Substitutions in a minibinder against a halobacterial universal stress protein

The target is a nucleotide-binding universal stress protein of the UspA family, from Halobacteria.

Target sequence: MQRALVVVDDTDAHRKLLQEAAEFTKNTDSELVLFSWLTPERVEENFDALESIERMEGTTYSEPDALDAARTFAREFANETLGHAEGTVEYEIATRIVDDDDVGTAILDTADEKGCDHVFIAGRKRSPTGKVLFGDTTQQVILNFDGPVTTMMN

Starting binder sequence: SEEEKEKLEKLREAILEVIEKLEENVKEAIEKNPDAHGAYTILVKEVIAILWKRYRERKAEAEAQ

Backbone model:
Amino acid sequence: MQRALVVVDDTDAHRKLLQEAAEFTKNTDSELVLFSWLTPERVEENFDALESIERMEGTTYSEPDALDAARTFAREFANETLGHAEGTVEYEIATRIVDDDDVGTAILDTADEKGCDHVFIAGRKRSPTGKVLFGDTTQQVILNFDGPVTTMMN
Amino acid sequence: SEEEKEKLEKLREAILEVIEKLEENVKEAIEKNPDAHGAYTILVKEVIAILWKRYRERKAEAEAQ
Repeated sequence: MQRALVVVDDTDAHRKLLQEAAEFTKNTDSELVLFSWLTPERVEENFDALESIERMEGTTYSEPDALDAARTFAREFANETLGHAEGTVEYEIATRIVDDDDVGTAILDTADEKGCDHVFIAGRKRSPTGKVLFGDTTQQVILNFDGPVTTMMN
Repeated sequence: SEEEKEKLEKLREAILEVIEKLEENVKEAIEKNPDAHGAYTILVKEVIAILWKRYRERKAEAEAQ
């Protein structure tokens, strides 16, 4: 494993996932690519809120950079999750603004662009029938990634 | 500066209303798609910080008048 893409978010499953990926790369030349993302709708909701105050005030504020917010999350998440682990894990951060329907494609495209030969992605465990279900994004990645895919449920 | 006091109070009320809406949006995002809420929470915190910074600036301006 030379480079691995890891999807990050603020859940216990994603914490365990990042810890597993870091263990695989510990004391090696391998690197992680942390994938963090937002939807355009969520970005628009925040900027609309800021605009409502700007309109009332008759002024313009500097808008926060949404890609930078996603990067900040990934960095803080990694620092908090990996803590004082020995054998510093090297990583870079990839950020995207994409609709929910396009996240799987964005993950696959990013993995290809960054030369990743492994993907770590969280899945969902619960279903009405008790069967293991992969979300649409995770299923798309499993079916279309040319290499190992590691999932962490729950 | 009674006019500025009224403007400052209106600004404060508007900011609180926006913050309440943003916090509701975060809770909704977590419930609907818990896998995509971490970056959104950061963005919301940054917008809230901008709003309160602006409020503090306006308060300082009103006190100088």

Every structure and outcome below is a computed prediction, and none has been measured in a laboratory.

1. The first round puts asparagine in place of the binder's Ala36, a loop residue that lies against target Trp37 and hydrogen-bonds through its backbone to target Asp9. The variant comes out ahead in the prediction and is carried forward. Its contacts are unchanged and do not explain the gain, though asparagine may suit the turn into the second helix.

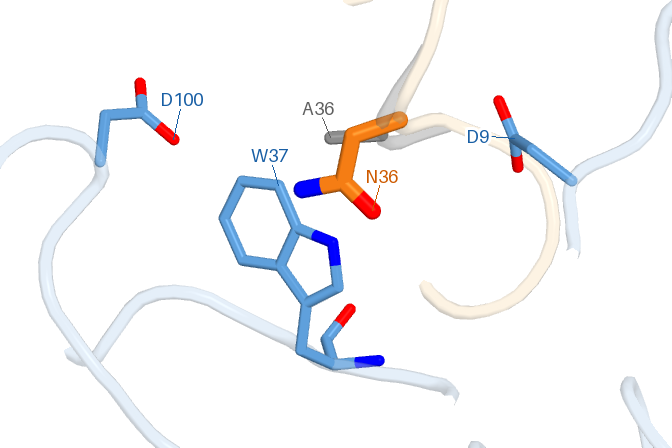
Asparagine in place of Ala36 near target Asp9, Trp37 and Asp100, with the old side chain gray, the new one orange and the target blue. Each close-up shows one of several predicted models, with close polar atoms joined by dashes; some don't hold up in repeat predictions, and the text doesn't count them.

2. The binder's first helix takes isoleucine in place of Leu22, which contacts target Asn46 and Ala49, and leucine in place of Ala29, which grazes target Arg42. The pair comes out behind. Leu29 reaches Arg42, but Ile22 loses Asn46, perhaps because its branching shortens its reach.

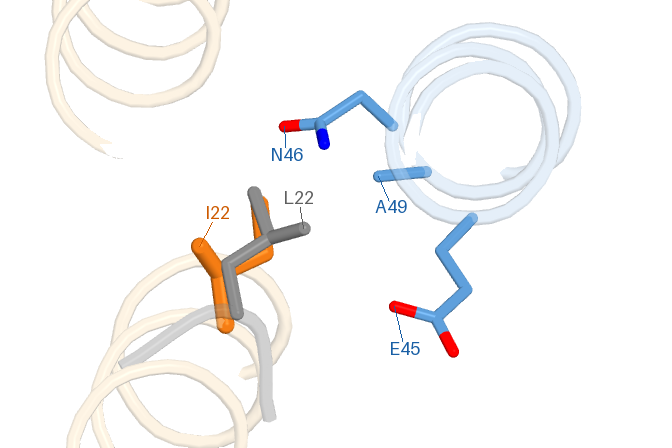
Isoleucine in place of Leu22, with target Glu45, Asn46 and Ala49.

3. Tyrosine goes in place of both binder Pro34, which skims target Asp9 and Thr11, and Gly38, whose backbone bonds to Asp9. The prediction puts this variant far behind, with no reliable binding arrangement. A ring at position 38 may crowd the target's loop, although losing the proline could also matter.

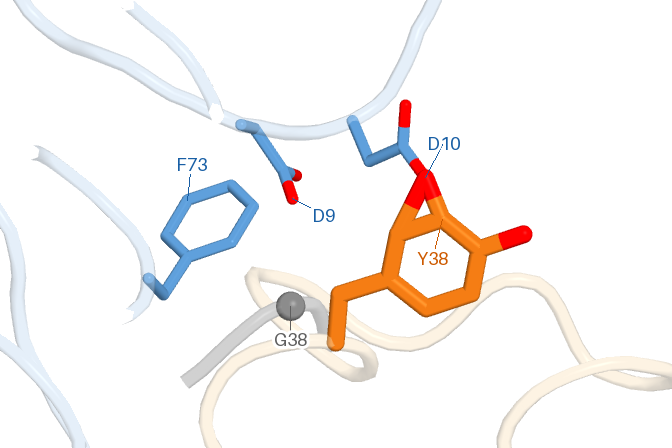
Tyrosine in place of Gly38, with target Asp9, Asp10 and Phe73.

4. This round combines aspartate in place of binder Lys10, which is only marginally in contact with target Met56, and tryptophan in place of Leu22, beside target Asn46 and Ala49. The design falls behind. Both positions keep their partners, and binder Asn33 gains a hydrogen bond to target Arg124, so the contacts leave the loss unexplained.

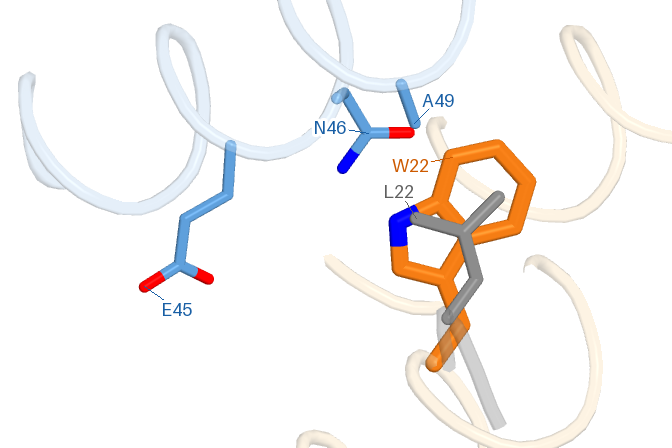
Tryptophan in place of Leu22, with target Glu45, Asn46 and Ala49.

5. The binder receives glycine in place of Val18, which rests on target Ala49 and Ile53, and histidine in place of Asn33, which brushes target Asp100. The result is about level with the best design so far, which is retained. Gly18 makes no lasting contact, while His33 meets target Arg42. Either the valine contributes little or the histidine compensates.

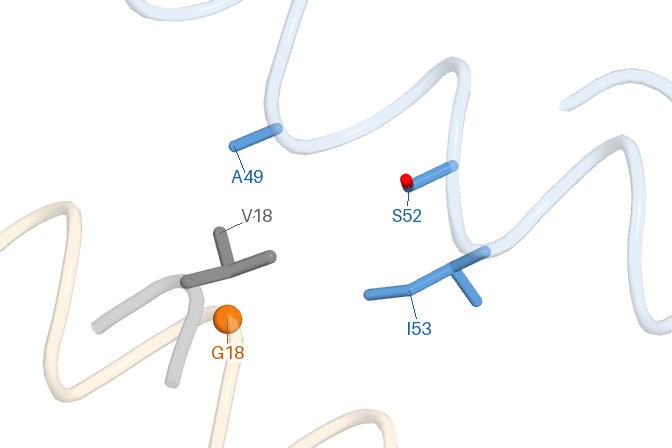
Glycine in place of Val18, with target Ala49, Ser52 and Ile53.

6. The binder's second helix takes glutamine in place of Tyr40, which touches target Leu38 and Arg42 and hydrogen-bonds to Glu45, and arginine in place of Glu46, which lies against target Pro64. The pair comes out ahead, and both substitutions are kept. Gln40 retains only Arg42, whereas Arg46 forms a salt bridge with target Asp68 and a hydrogen bond to Thr72. Reversing the charge beside Asp68 is a plausible source of the gain.

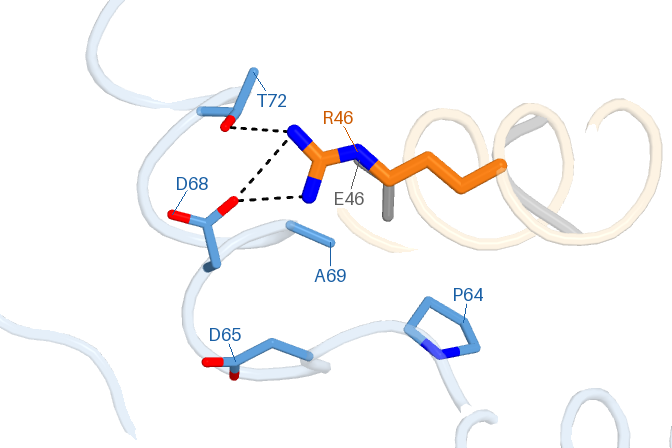
Arginine in place of Glu46, with target Pro64, Asp68, Ala69 and Thr72.

7. The binder now takes glycine in place of Asp35, valine in place of His37, methionine in place of Ile42 and histidine in place of Arg54. On the target, Asp35 touches His14, His37 bonds to Asp9 and Asp10, Ile42 sits against Ala69, Thr72 and Phe73, and Arg54 pairs with Glu57 and touches Tyr61. This set comes out ahead and becomes the best design so far. Gly35 gains a backbone hydrogen bond to target Trp37, Val37 keeps only the backbone bond to Asp9, Met42 retains the isoleucine's partners, and His54 hydrogen-bonds to Glu57 while still meeting Tyr61. Glycine's flexibility may help the loop settle, but no single substitution can be credited.

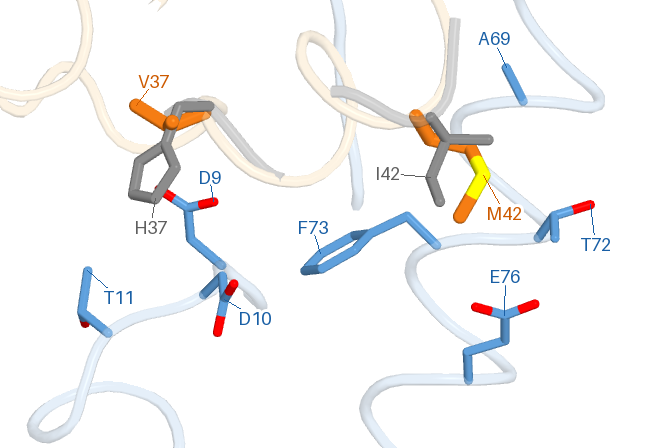
Methionine in place of Ile42 and valine in place of His37, with target Asp9, Asp10, Ala69, Thr72 and Phe73.

8. The binder substitutions are phenylalanine in place of Lys10, valine in place of Ile15, tryptophan in place of Gln40 and asparagine in place of Leu43. The first three old residues meet target Met56 (faintly), Ile53 and Arg42, respectively, while Leu43 nestles among target Val43, Asn46, Pro64, Ala66 and Ala69. The variant ends far behind, and the prediction cannot place it with confidence. A polar asparagine in that largely hydrophobic pocket is one likely cause.

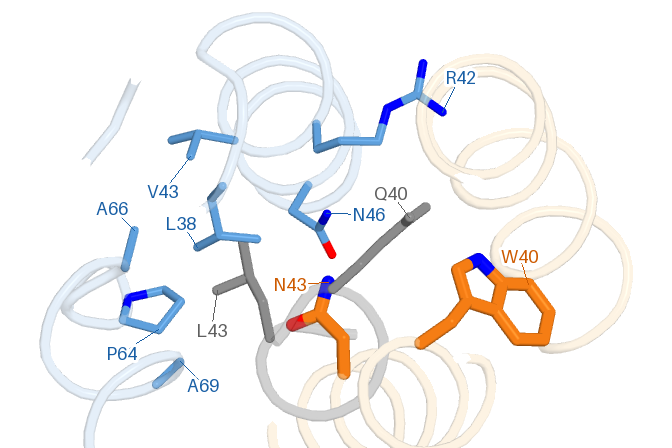
Asparagine in place of Leu43 and tryptophan in place of Gln40, overlaid on the earlier design's pose, with target Arg42, Val43, Asn46, Pro64 and Ala69.

9. Isoleucine goes in place of binder Val18, against target Ala49 and Ile53. It comes out behind. The same partners remain, and the binder's loop even adds contacts with target Asp100 and Arg124. Given the level result with glycine in round 5, this site may tolerate losing bulk better than gaining it.

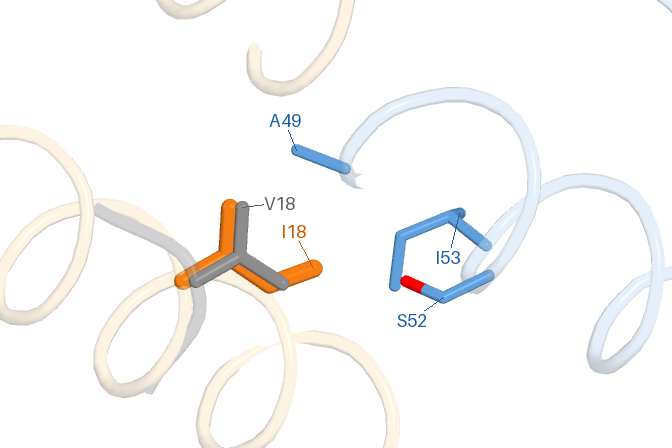
Isoleucine in place of Val18, with target Ala49, Ser52 and Ile53.

10. Valine is tried in place of binder Arg46, which engages target Asp68, Ala69 and Thr72. The prediction places it behind the best design so far. Valine only just reaches target Pro64 and Ala69, and both the salt bridge and the hydrogen bond disappear. This lone substitution suggests that arginine's length and charge are useful here.

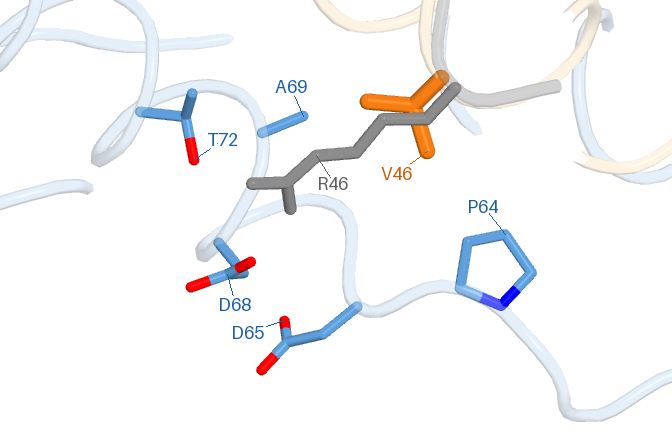
Valine in place of Arg46, with target Pro64, Asp68, Ala69 and Thr72.

11. Isoleucine in place of binder Leu22, beside target Asn46 and Ala49, is paired with tryptophan in place of Leu43, in the pocket around target Val43 and Ala66. The combination comes out behind. Ile22 again loses Asn46, while Trp43 adds target Leu38 and Phe47 and hydrogen-bonds to the backbone of Arg42. The ring may overfill the pocket, or its gains may be outweighed at position 22.

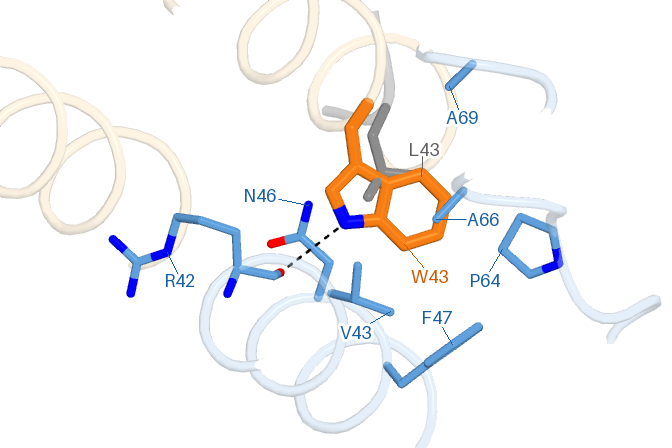
Tryptophan in place of Leu43, with target Arg42, Val43, Phe47, Pro64 and Ala66.

12. This round reverses round 6, with tyrosine in place of binder Gln40, next to target Arg42, and glutamate in place of Arg46, the partner of target Asp68. The reversal comes out behind. Tyr40 recovers its hydrogen bond to target Glu45, but Glu46 brings a negative charge close to Asp68, where repulsion probably replaces attraction.

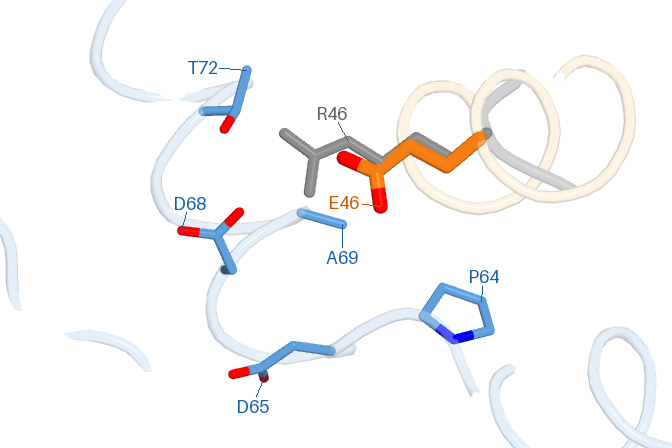
Glutamate in place of Arg46, with target Asp68, Ala69 and Thr72.

13. Leucine goes in place of binder Val47, which contacts target Asn46 and Leu50. The variant falls behind in the prediction. Leu47 reaches target Phe47 and Pro64 but leaves Leu50, while binder Leu43 loses Pro64 and Ile50 loses Leu50. The longer side chain seems to disturb its neighbors' packing.

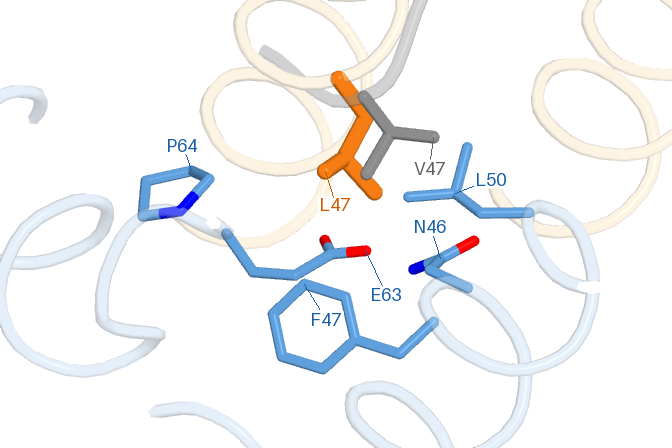
Leucine in place of Val47, with target Asn46, Phe47, Leu50 and Pro64.

14. The only substitution is leucine in place of binder Gly38, whose backbone bonds to target Asp9. It comes out far behind. The bond survives, and the side chain presses against target Val8, Asp9, Asp10, Phe73 and Phe77. Taken with round 3, this suggests crowding at a site with no room for a large residue.

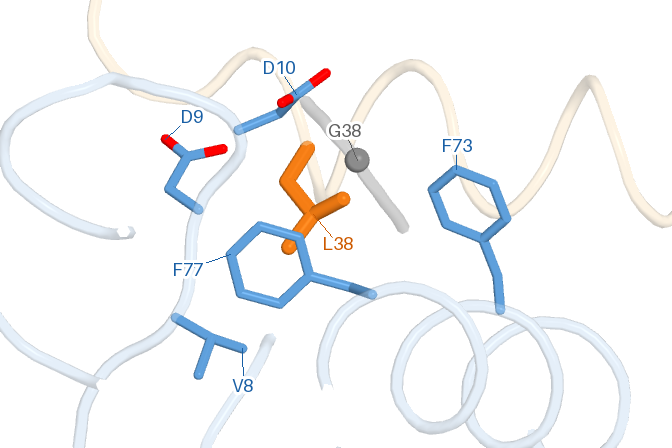
Leucine in place of Gly38, with target Val8, Asp9, Asp10, Phe73 and Phe77.

15. The binder takes aspartate in place of Gly35, phenylalanine in place of Leu43, histidine in place of Val44 and tyrosine in place of Leu51. On the target, Gly35 bonds to Trp37, Leu43 fills the pocket by Val43, Val44 grazes Asn46, and Leu51 rests on Leu50 and Ile53. The design lands far behind, without a dependable docked structure. The added rings may be too bulky for this helix face, but their effects cannot be separated.

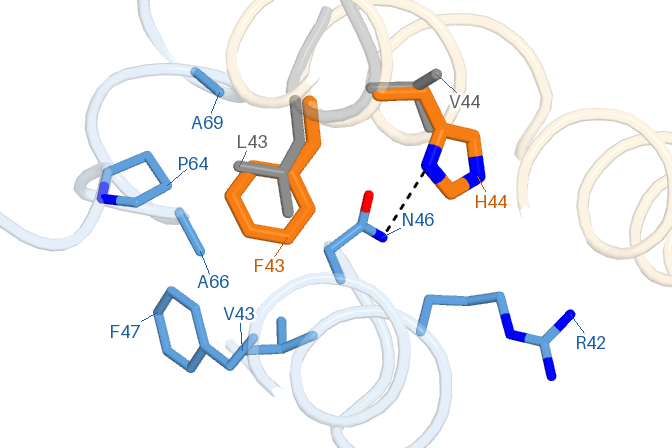
Phenylalanine in place of Leu43 and histidine in place of Val44, with target Val43, Asn46, Phe47 and Pro64.

16. Tyrosine in place of binder Gln40, by target Arg42, is now joined by tryptophan in place of Arg46, which bonds to target Asp68 and Thr72. The pair comes out behind. Tyr40 again bonds to target Glu45, and Trp46 covers Pro64, Asp68, Ala69 and Thr72 without arginine's polar bonds. Bulk apparently does not replace charge.

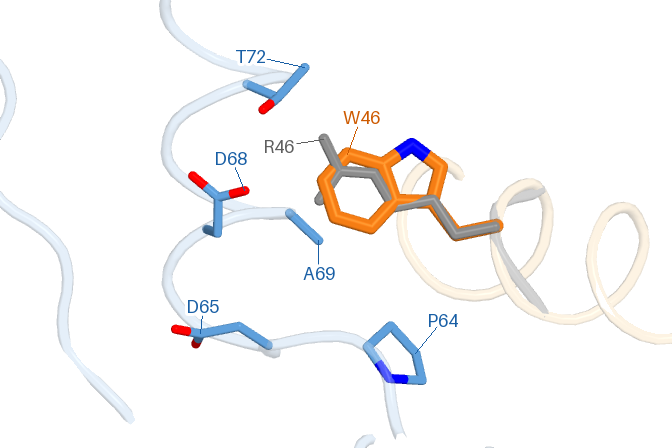
Tryptophan in place of Arg46, with target Pro64, Asp68, Ala69 and Thr72.

17. Tryptophan goes in place of binder Leu11, which lies against target Glu57. The prediction leaves it behind. Trp11 adds target Ile53, but binder His54 loses its hold on Glu57, so the ring may displace a more useful interaction.

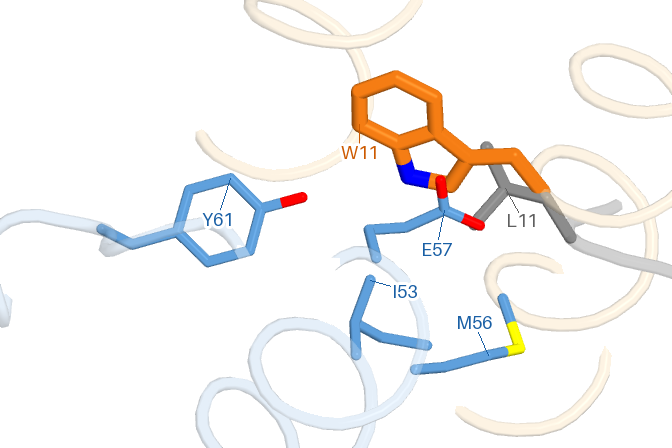
Tryptophan in place of Leu11, with target Ile53, Met56, Glu57 and Tyr61.

18. Lysine is tried in place of binder Asn36, which touches target Trp37 and bonds through its backbone to Asp9. This substitution comes out far behind. Lys36 keeps both contacts and adds a salt bridge with target Asp100, so the contacts do not account for the result. As in round 1, the loop's own conformational preference may matter.

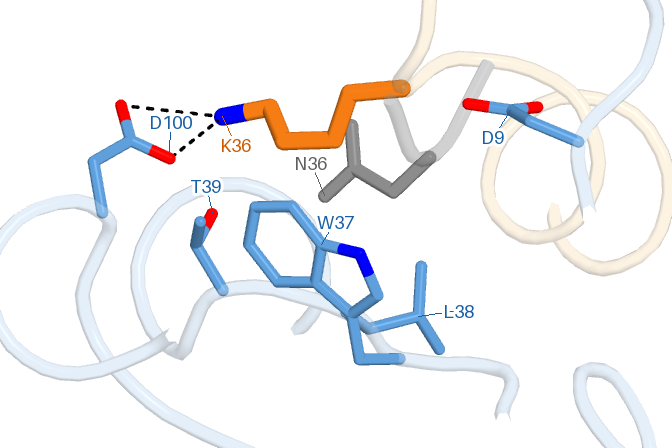
Lysine in place of Asn36, with target Asp9, Trp37 and Asp100.

The best design overall is that of round 7, which carries Gly35, Asn36, Val37, Gln40, Met42, Arg46 and His54. It comes out far ahead of the starting binder, with a confidently predicted interface.

Final binder sequence: SEEEKEKLEKLREAILEVIEKLEENVKEAIEKNPGNVGAQTMLVKRVIAILWKHYRERKAEAEAQ

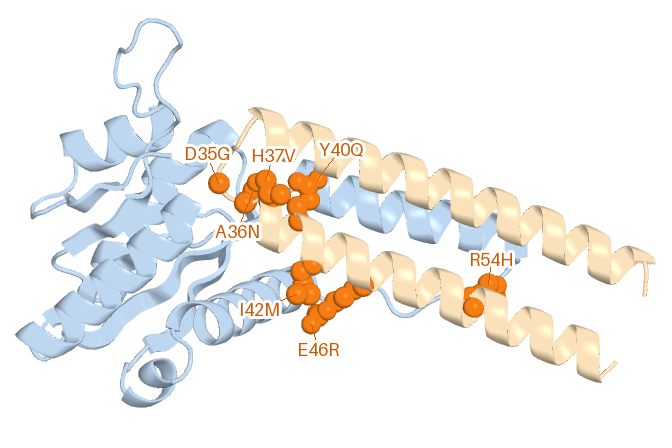
The final complex, with the target pale blue, the binder pale orange and the side chains that differ from the start shown as orange spheres.

Against this target, the predictions favor a binder whose residues 35 to 38 offer backbone hydrogen bonds to target Trp37 and Asp9, with asparagine at 36 and glycine at 38. The binder's second helix carries most of the remaining interface. There the favored design has methionine at 42 against target Phe73, leucine at 43 in the pocket by Val43, and a compact valine at 47, with Ile50 and Leu51 covering target Leu50. Arginine is preferred at 46, facing target Asp68 and Thr72, while binder His54 and Arg58 engage target Glu57. On the first helix, the predictions favor retaining Leu11, Val18 and Leu22, although the evidence for Leu22, as for Leu43, comes only from combined substitutions.

The predictions disfavor a large side chain at binder position 38, lysine at 36, an acidic or hydrophobic residue at 46, and extra bulk at 11, 18 or 47. Additional contacts are not in themselves a sign of better predicted binding.